Interviewer: The target is an NAD(P)(+)--arginine ADP-ribosyltransferase from Gobiidae.

Target sequence: MPVGKHFVFAVLCSLALFTKGEIKIPLDIAPDAVDDMYEGCTKDALDKLVLSDLLHEELNNSVVFQTAWLQPQSSACPKVIPGGLKQHTTALRTIAADEGTLRKALNNAVYEHGRNATTYEDDFHFKSLHFLLMDSIRLLDPGLSVCTTVYSFSDPAFSAQKGSTVRLGRFWVGYSSLEILKKASDLSDEVILSITTCFFAELGVNICSKEPMTLLSPTEEFTVEDVRDIEEEDNDVSYQMIVLKHSQLKSTHNCYIFSGSPDISSHWLFLALLTPSIFIVS

Starting minibinder: GYEDLTPKDRRRVERLISFAIKVLDKIAERPDYDYLRNLDRIAERAQALGGFDGYDEEVPYLLDRVLNDKENRKEYAEKFKKVLKKILRKVRS

A model of the two together, with the target as the first chain:
Amino acid sequence: MPVGKHFVFAVLCSLALFTKGEIKIPLDIAPDAVDDMYEGCTKDALDKLVLSDLLHEELNNSVVFQTAWLQPQSSACPKVIPGGLKQHTTALRTIAADEGTLRKALNNAVYEHGRNATTYEDDFHFKSLHFLLMDSIRLLDPGLSVCTTVYSFSDPAFSAQKGSTVRLGRFWVGYSSLEILKKASDLSDEVILSITTCFFAELGVNICSKEPMTLLSPTEEFTVEDVRDIEEEDNDVSYQMIVLKHSQLKSTHNCYIFSGSPDISSHWLFLALLTPSIFIVS
Amino acid sequence: GYEDLTPKDRRRVERLISFAIKVLDKIAERPDYDYLRNLDRIAERAQALGGFDGYDEEVPYLLDRVLNDKENRKEYAEKFKKVLKKILRKVRS
């Protein structure tokens, strides 16, 4: 019946508009995240993921990545972070200047494609960008005993249980104070993250930026210290705050770009035996 | 009309529109993820309270242009800001 189908469609559309409430996503441990810290393979990973053709190949195969990387804001800074390359600065600026399309694509891939070495190899197409961001955090990190508290909007809106252990499993941007968020929003009906992080990079002058942005990694594990409903009676505002406190760094997938490459292992051992000068001459 | 809103809802609409104007200034200067997201959410909340009475077609159009038209974003941000200032005066009257 054409009228019946039309009526049902109109009712379903009305219900969707009427029930346009935000569905919250439970924070979890992000067990499938690409949480590679490149421990013990940083130099070889730089060579293979950035200084090889791979970065260019990934840019050529993704309009979203290419567009964000090539925009003037991404390349406008002449600075090189301590111990890094121009590509590190470009990667940080690309994330800092992104309007959301790249961040969403990158973080969906980071959250989903680290399950095992095969999934990483076949399905993760941000290998170069992931390395540059992780390496930039390592190079700019003031040390694990140095912690800071940052604030962000929760997008997607998260839910959490006090006392649970979680990871964001994503690259995350936060700001040094709640007052910075309040300049753009009255916070009403928001979910706000308050994150005490001990593995982070302050962006700022290192990337020619005046924005007080802090970059967090997918590898950091947190305890949910509190979930607060906050009411500001003077302004008739209520919001929820999820309070996360650093517990540890957790990397269950290390140096994945080199796993399943037995010939590399053999050639390295063979070269080491034939040319001991690597350990003596350089 | 705006006179039919409770005093609480009227104050909330006024705050939301005022924040949208501030966010539009930042977007015109230099857009980023959080400001674009915040503009969209502010508009959604204001609309749910009846904050755009008399602008039911113009506000969604200008919002879409600011969020999605990177080339003309600054011009649309200024247009949207002018419309929001008109609405704000009506809310306050």

Designer: Every structure and outcome here is a model's prediction, plausible but unmeasured.

Interviewer: What does Y35E+L36P do to the binder?

Designer: It ranks far lower. In helix 2, Y35 rests against target A184 and L36 against target E99; the mutant cannot be placed reliably. Proline may disrupt the helix, and glutamate may suit alanine poorly, but their effects aren't separated.

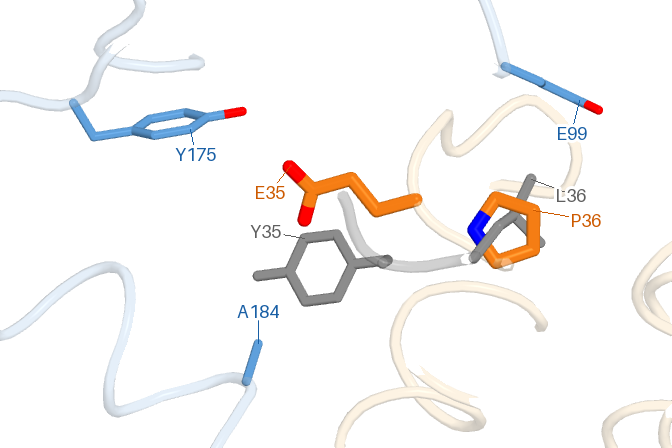
Y35E+L36P overlaid on the parent pose, with old side chains gray, new ones orange, and target E99, Y175 and A184 blue. Dashes in these pictures mark polar contacts in a single prediction; the discussion ignores those that don't recur across predictions.

Interviewer: And R37I+R41K, in the same helix?

Designer: Predicted affinity is far lower, with no dependable pose. R37 lies against target F153 and forms salt bridges with target D155 and E190, while R41 pairs with target E22 and E190. Lysine keeps the charge, so isoleucine is the likelier problem.

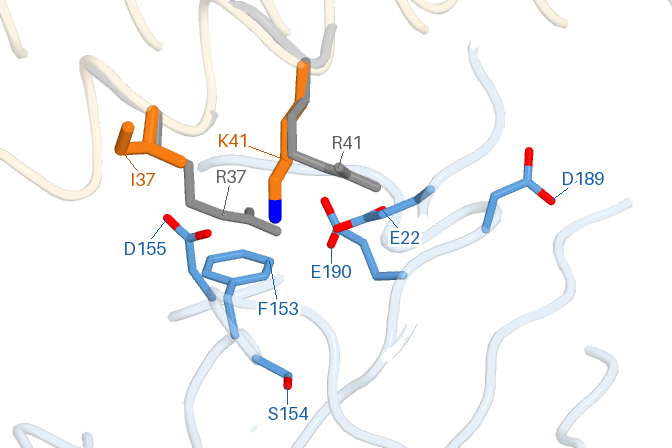
R37I+R41K overlaid near target E22, F153, D155 and E190.

Interviewer: What about L16E+R45L?

Designer: By the model, it is much less likely to bind, and its placement is uncertain. Helix 1's L16 grazes target D186; helix 2's R45 engages the target's S188 backbone and E190. Both mutations make the binder more negative beside acidic residues, a plausible cost.

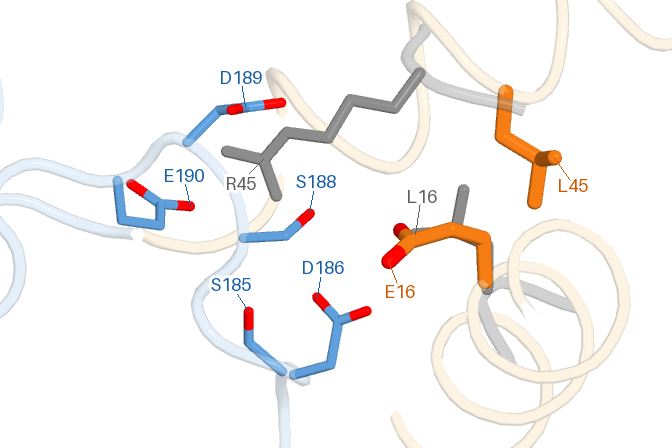
L16E+R45L overlaid near target D186, S188 and E190.

Interviewer: How does R15A+F19D fare in helix 1?

Designer: It ranks lower and has no clear pose. Alanine cannot reproduce R15's salt bridge to target D186 or its hydrogen bond to the target's N235 backbone. F19 covers target A184 through D186, where aspartate may be repelled. Either could matter.

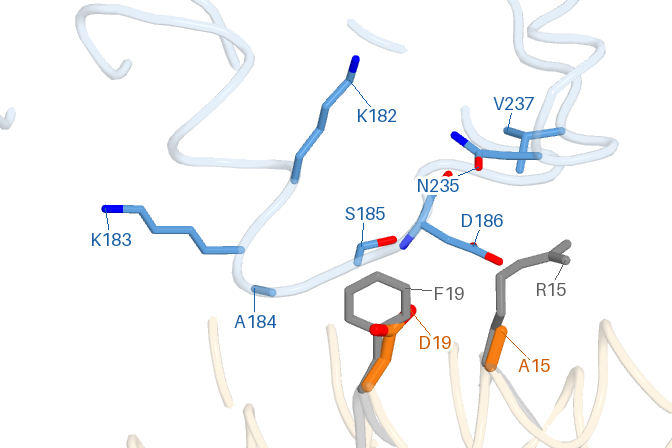
R15A+F19D overlaid near target A184, D186 and N235.

Interviewer: And E14I+R41K?

Designer: The ranking is about level, so the parent sequence stays. Position 14, in helix 1, makes no lasting contact either way. K41 only brushes target E190, losing arginine's salt bridges, while binder R15 gains packing against target D186. That tolerance points toward R37I as the earlier problem.

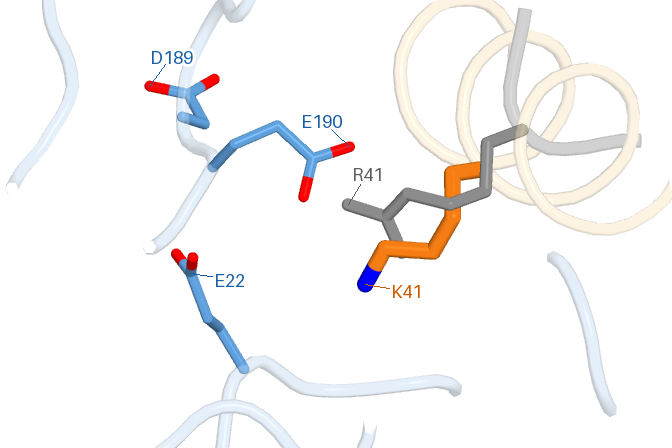
R41K near target E22, D189 and E190.

Interviewer: What happens with R30N, in the loop before helix 2?

Designer: It is predicted to bind more weakly. R30 forms a salt bridge with target E211, which neutral asparagine cannot, but without a reliable mutant pose the cause remains open.

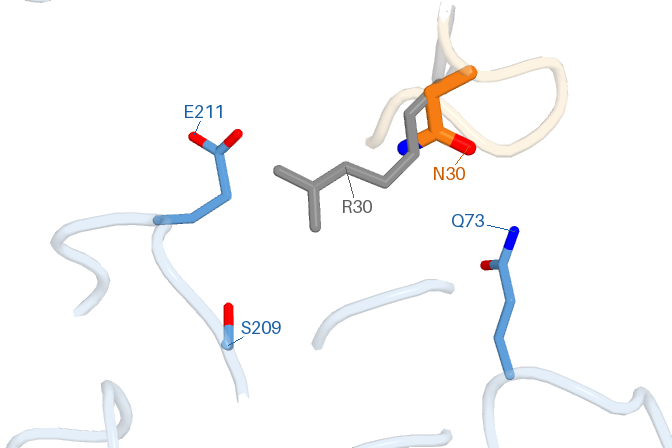
R30N overlaid near target S209 and E211.

Interviewer: And D32T, in that loop?

Designer: It ranks far higher and becomes the parent sequence. D32 only skims target D98, Y175 and M213, and threonine has no persistent partner, so contacts don't explain the gain. Removing a negative charge near target D98 may relieve repulsion.

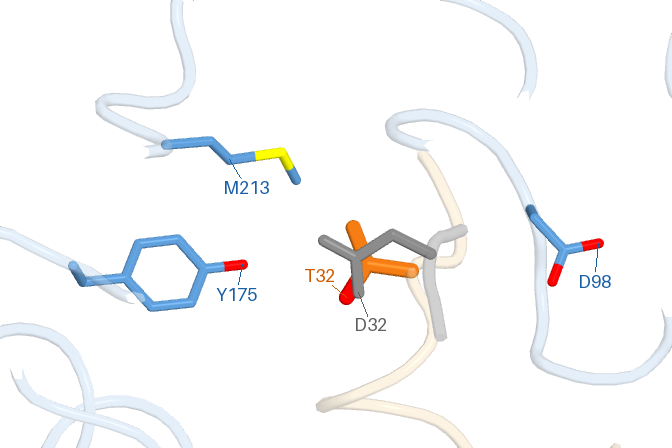
D32T near target D98, Y175 and M213.

Interviewer: What does P60D do in helix 3?

Designer: Predicted affinity is essentially unchanged, and it isn't kept. Neither residue holds a target contact, although the pose shifts, with binder R11 pairing with target D236 and binder R30 settling against target E211.

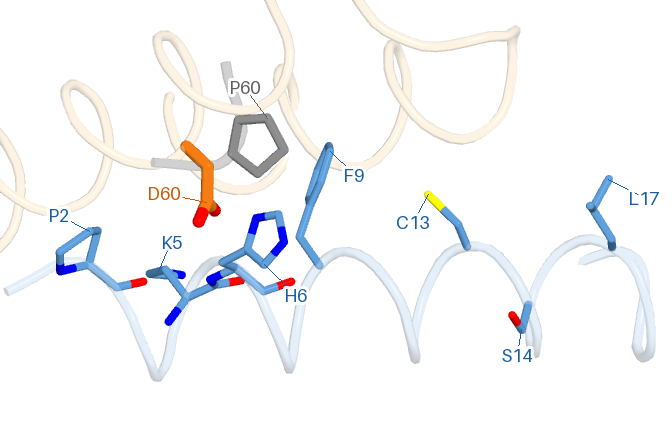
P60D with target residues including K5, H6 and F9.

Interviewer: How about L36R+R65F?

Designer: That is computed to be strongly unfavorable, with no trustworthy pose. L36 sits against target E99, while R65, in helix 3, has no regular partner on the target. Arginine might seem suited to glutamate, so these contacts offer no clear explanation.

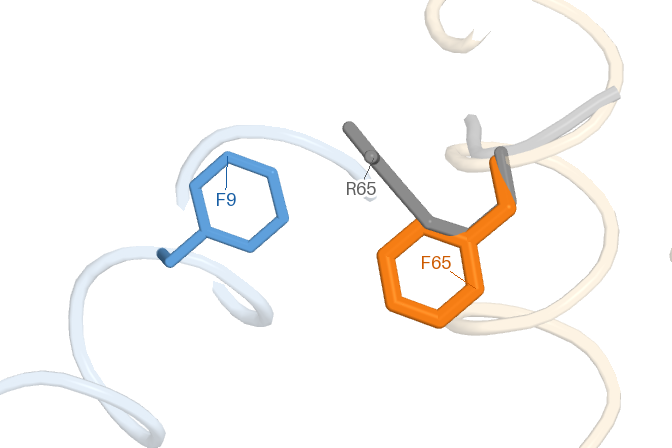
R65F overlaid near target F9.

Interviewer: And R37N alone?

Designer: It is predicted to bind far more weakly. The pose shifts, and asparagine offers just a hydrogen bond to target D155, giving up the salt bridges and packing against target F153. Together with the isoleucine mutant, this suggests a need for arginine's reach and charge.

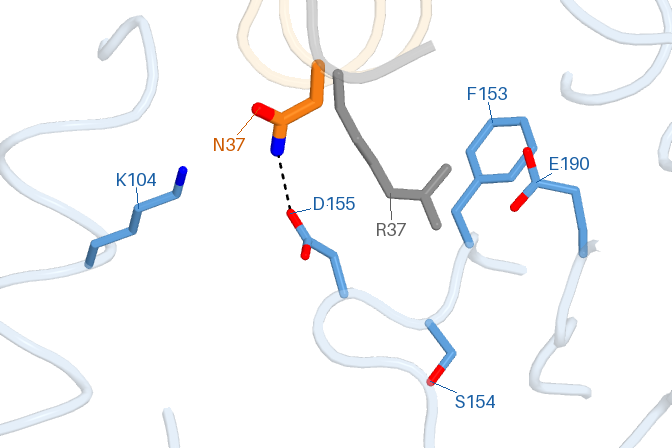
R37N near target F153, D155 and E190.

Interviewer: What comes of R12K+D34L?

Designer: Predicted affinity is higher, and both join D32T in the parent sequence. In helix 2, D34 touches target F153 and hydrogen-bonds to target Y175; leucine nestles against both and target A184. In helix 1, K12 gives up arginine's bonds to target D186 and S188, which binder R45 now engages. Leucine's fit to a nonpolar patch is a likely benefit, though it isn't isolated.

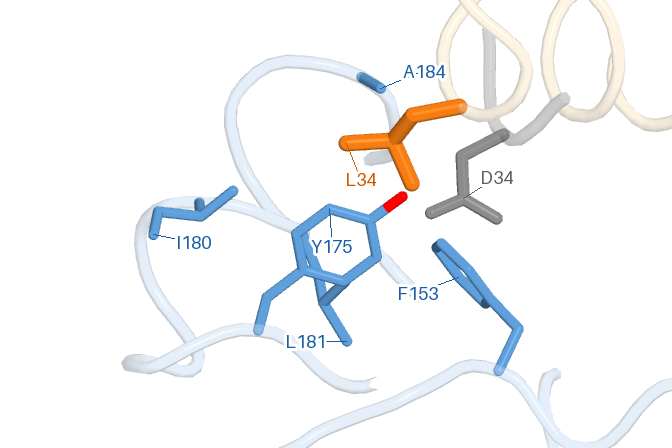
D34L near target F153, Y175 and A184.

Interviewer: And K70N+R73Q?

Designer: This mutant ranks lower. Loop position 70 grazes target E99 either way, but glutamine loses the salt bridge that R73 makes to it from helix 4. That loss is the likelier cause.

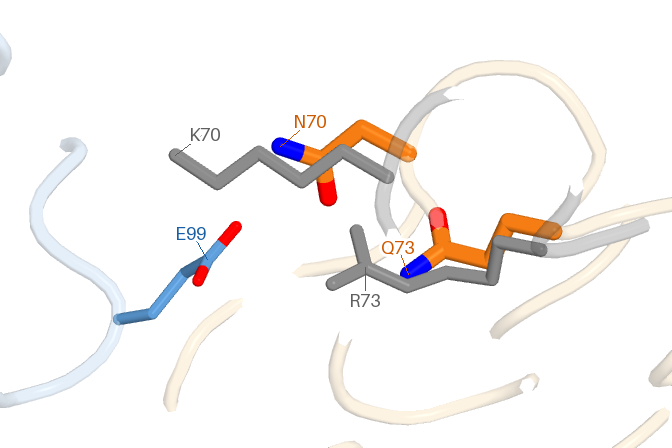
K70N+R73Q near target E99.

Interviewer: What about L34K+L36R?

Designer: The model finds it much less likely to bind. K34 gains a salt bridge to target E211 and R36 gains one to target E99, but position 34 loses contact with target F153. Added charge pairs apparently cannot replace the leucines' fit. Both mutants containing L36R fare badly, though neither isolates it.

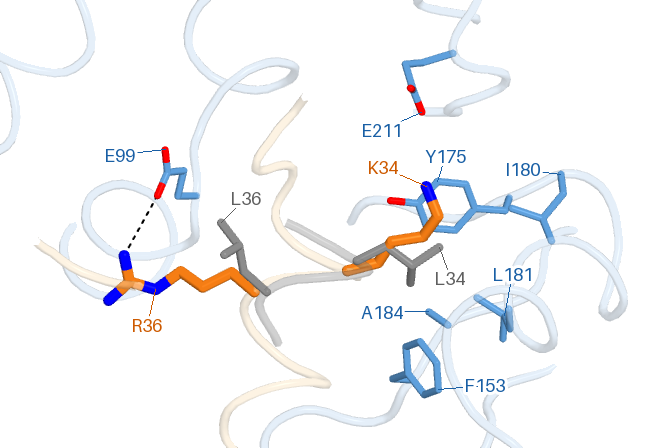
L34K+L36R near target E99, F153, Y175 and E211.

Interviewer: How does P60D behave in this parent sequence?

Designer: It again ranks about the same and is left out. Position 60 still has no stable target contact; binder R45 trades target D186 and S188 for D189 and E190.

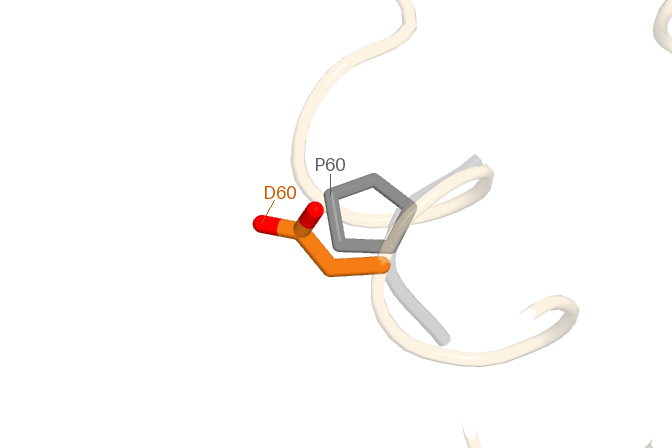
P60D, with no target residue close enough to draw.

Interviewer: And R30H?

Designer: It is computed to be roughly neutral, so R30 stays. Histidine loses both the packing and the salt bridge with target E211. That bridge therefore seems dispensable here, and its loss alone may not explain R30N in the earlier parent sequence.

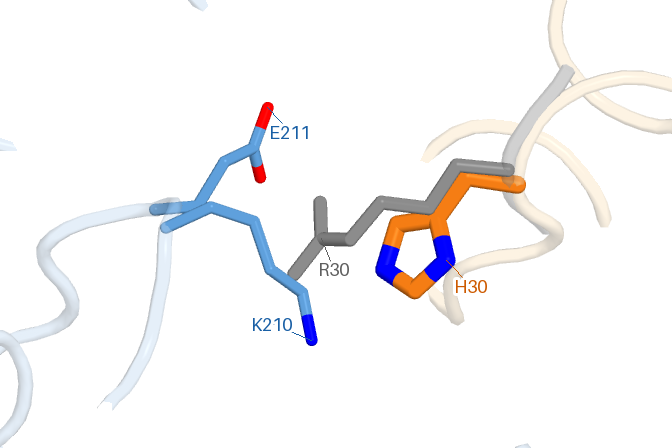
R30H near target K210 and E211.

Interviewer: What does K70R do?

Designer: Predicted affinity hardly moves, and it isn't adopted. Arginine turns a glancing contact with target E99 into a salt bridge, while binder R45 loses its hydrogen bond to target S188. With binder R73 already pairing with that glutamate, another partner may add little.

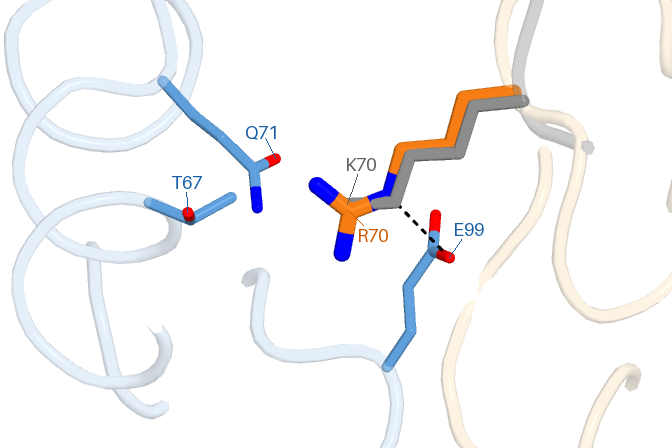
K70R near target T67, Q71 and E99.

Interviewer: And K86E, in helix 4?

Designer: It ranks about level, leaving the parent sequence unchanged. Neither side chain engages the target consistently, which probably explains the tolerance. Binder R45 again switches partners, to target E190.

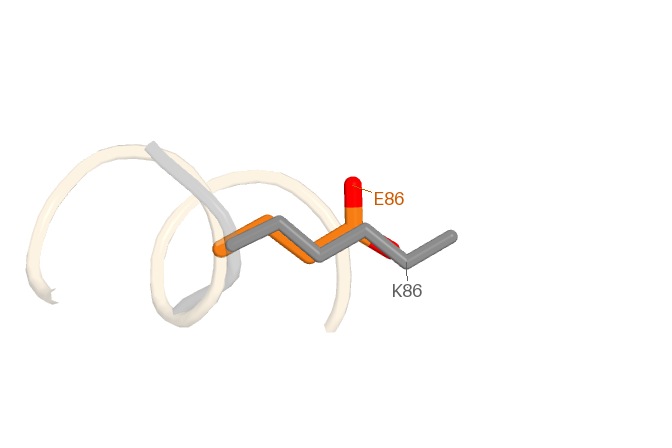
K86E, with no target residue close enough to draw.

Interviewer: Which design ranks best overall?

Designer: The one carrying R12K+D32T+D34L, which ranks far above the start and has a confidently predicted interface.

Its sequence: GYEDLTPKDRRKVERLISFAIKVLDKIAERPTYLYLRNLDRIAERAQALGGFDGYDEEVPYLLDRVLNDKENRKEYAEKFKKVLKKILRKVRS

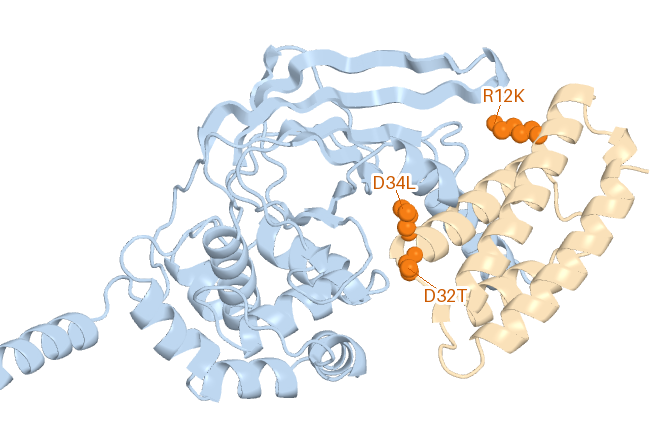
The whole complex, with the target pale blue, the binder pale orange and the R12K+D32T+D34L side chains as orange spheres.

Interviewer: So what does this target want from a binder?

Designer: The predictions favor nonpolar packing flanked by well-placed positive charges, mostly from helix 2. Binder L34 fits the target's F153, Y175 and A184 patch, with binder F19 and Y35 also covering that alanine, and binder Y33 and L36 lying against target E99. Arginine at binder position 37, reaching target D155 and E190, has the clearest support. Binder R73 appears useful opposite target E99, as does R45 among the target's D186 to E190 acids. At binder position 32, neutral threonine is strongly favored over aspartate.

They argue against shortening R37 or putting asparagine at position 30. From paired mutations, they also caution against proline in helix 2, acids at binder positions 16, 19 and 35, and charged replacements for L34 and L36. An extra salt bridge does not by itself promise higher predicted affinity.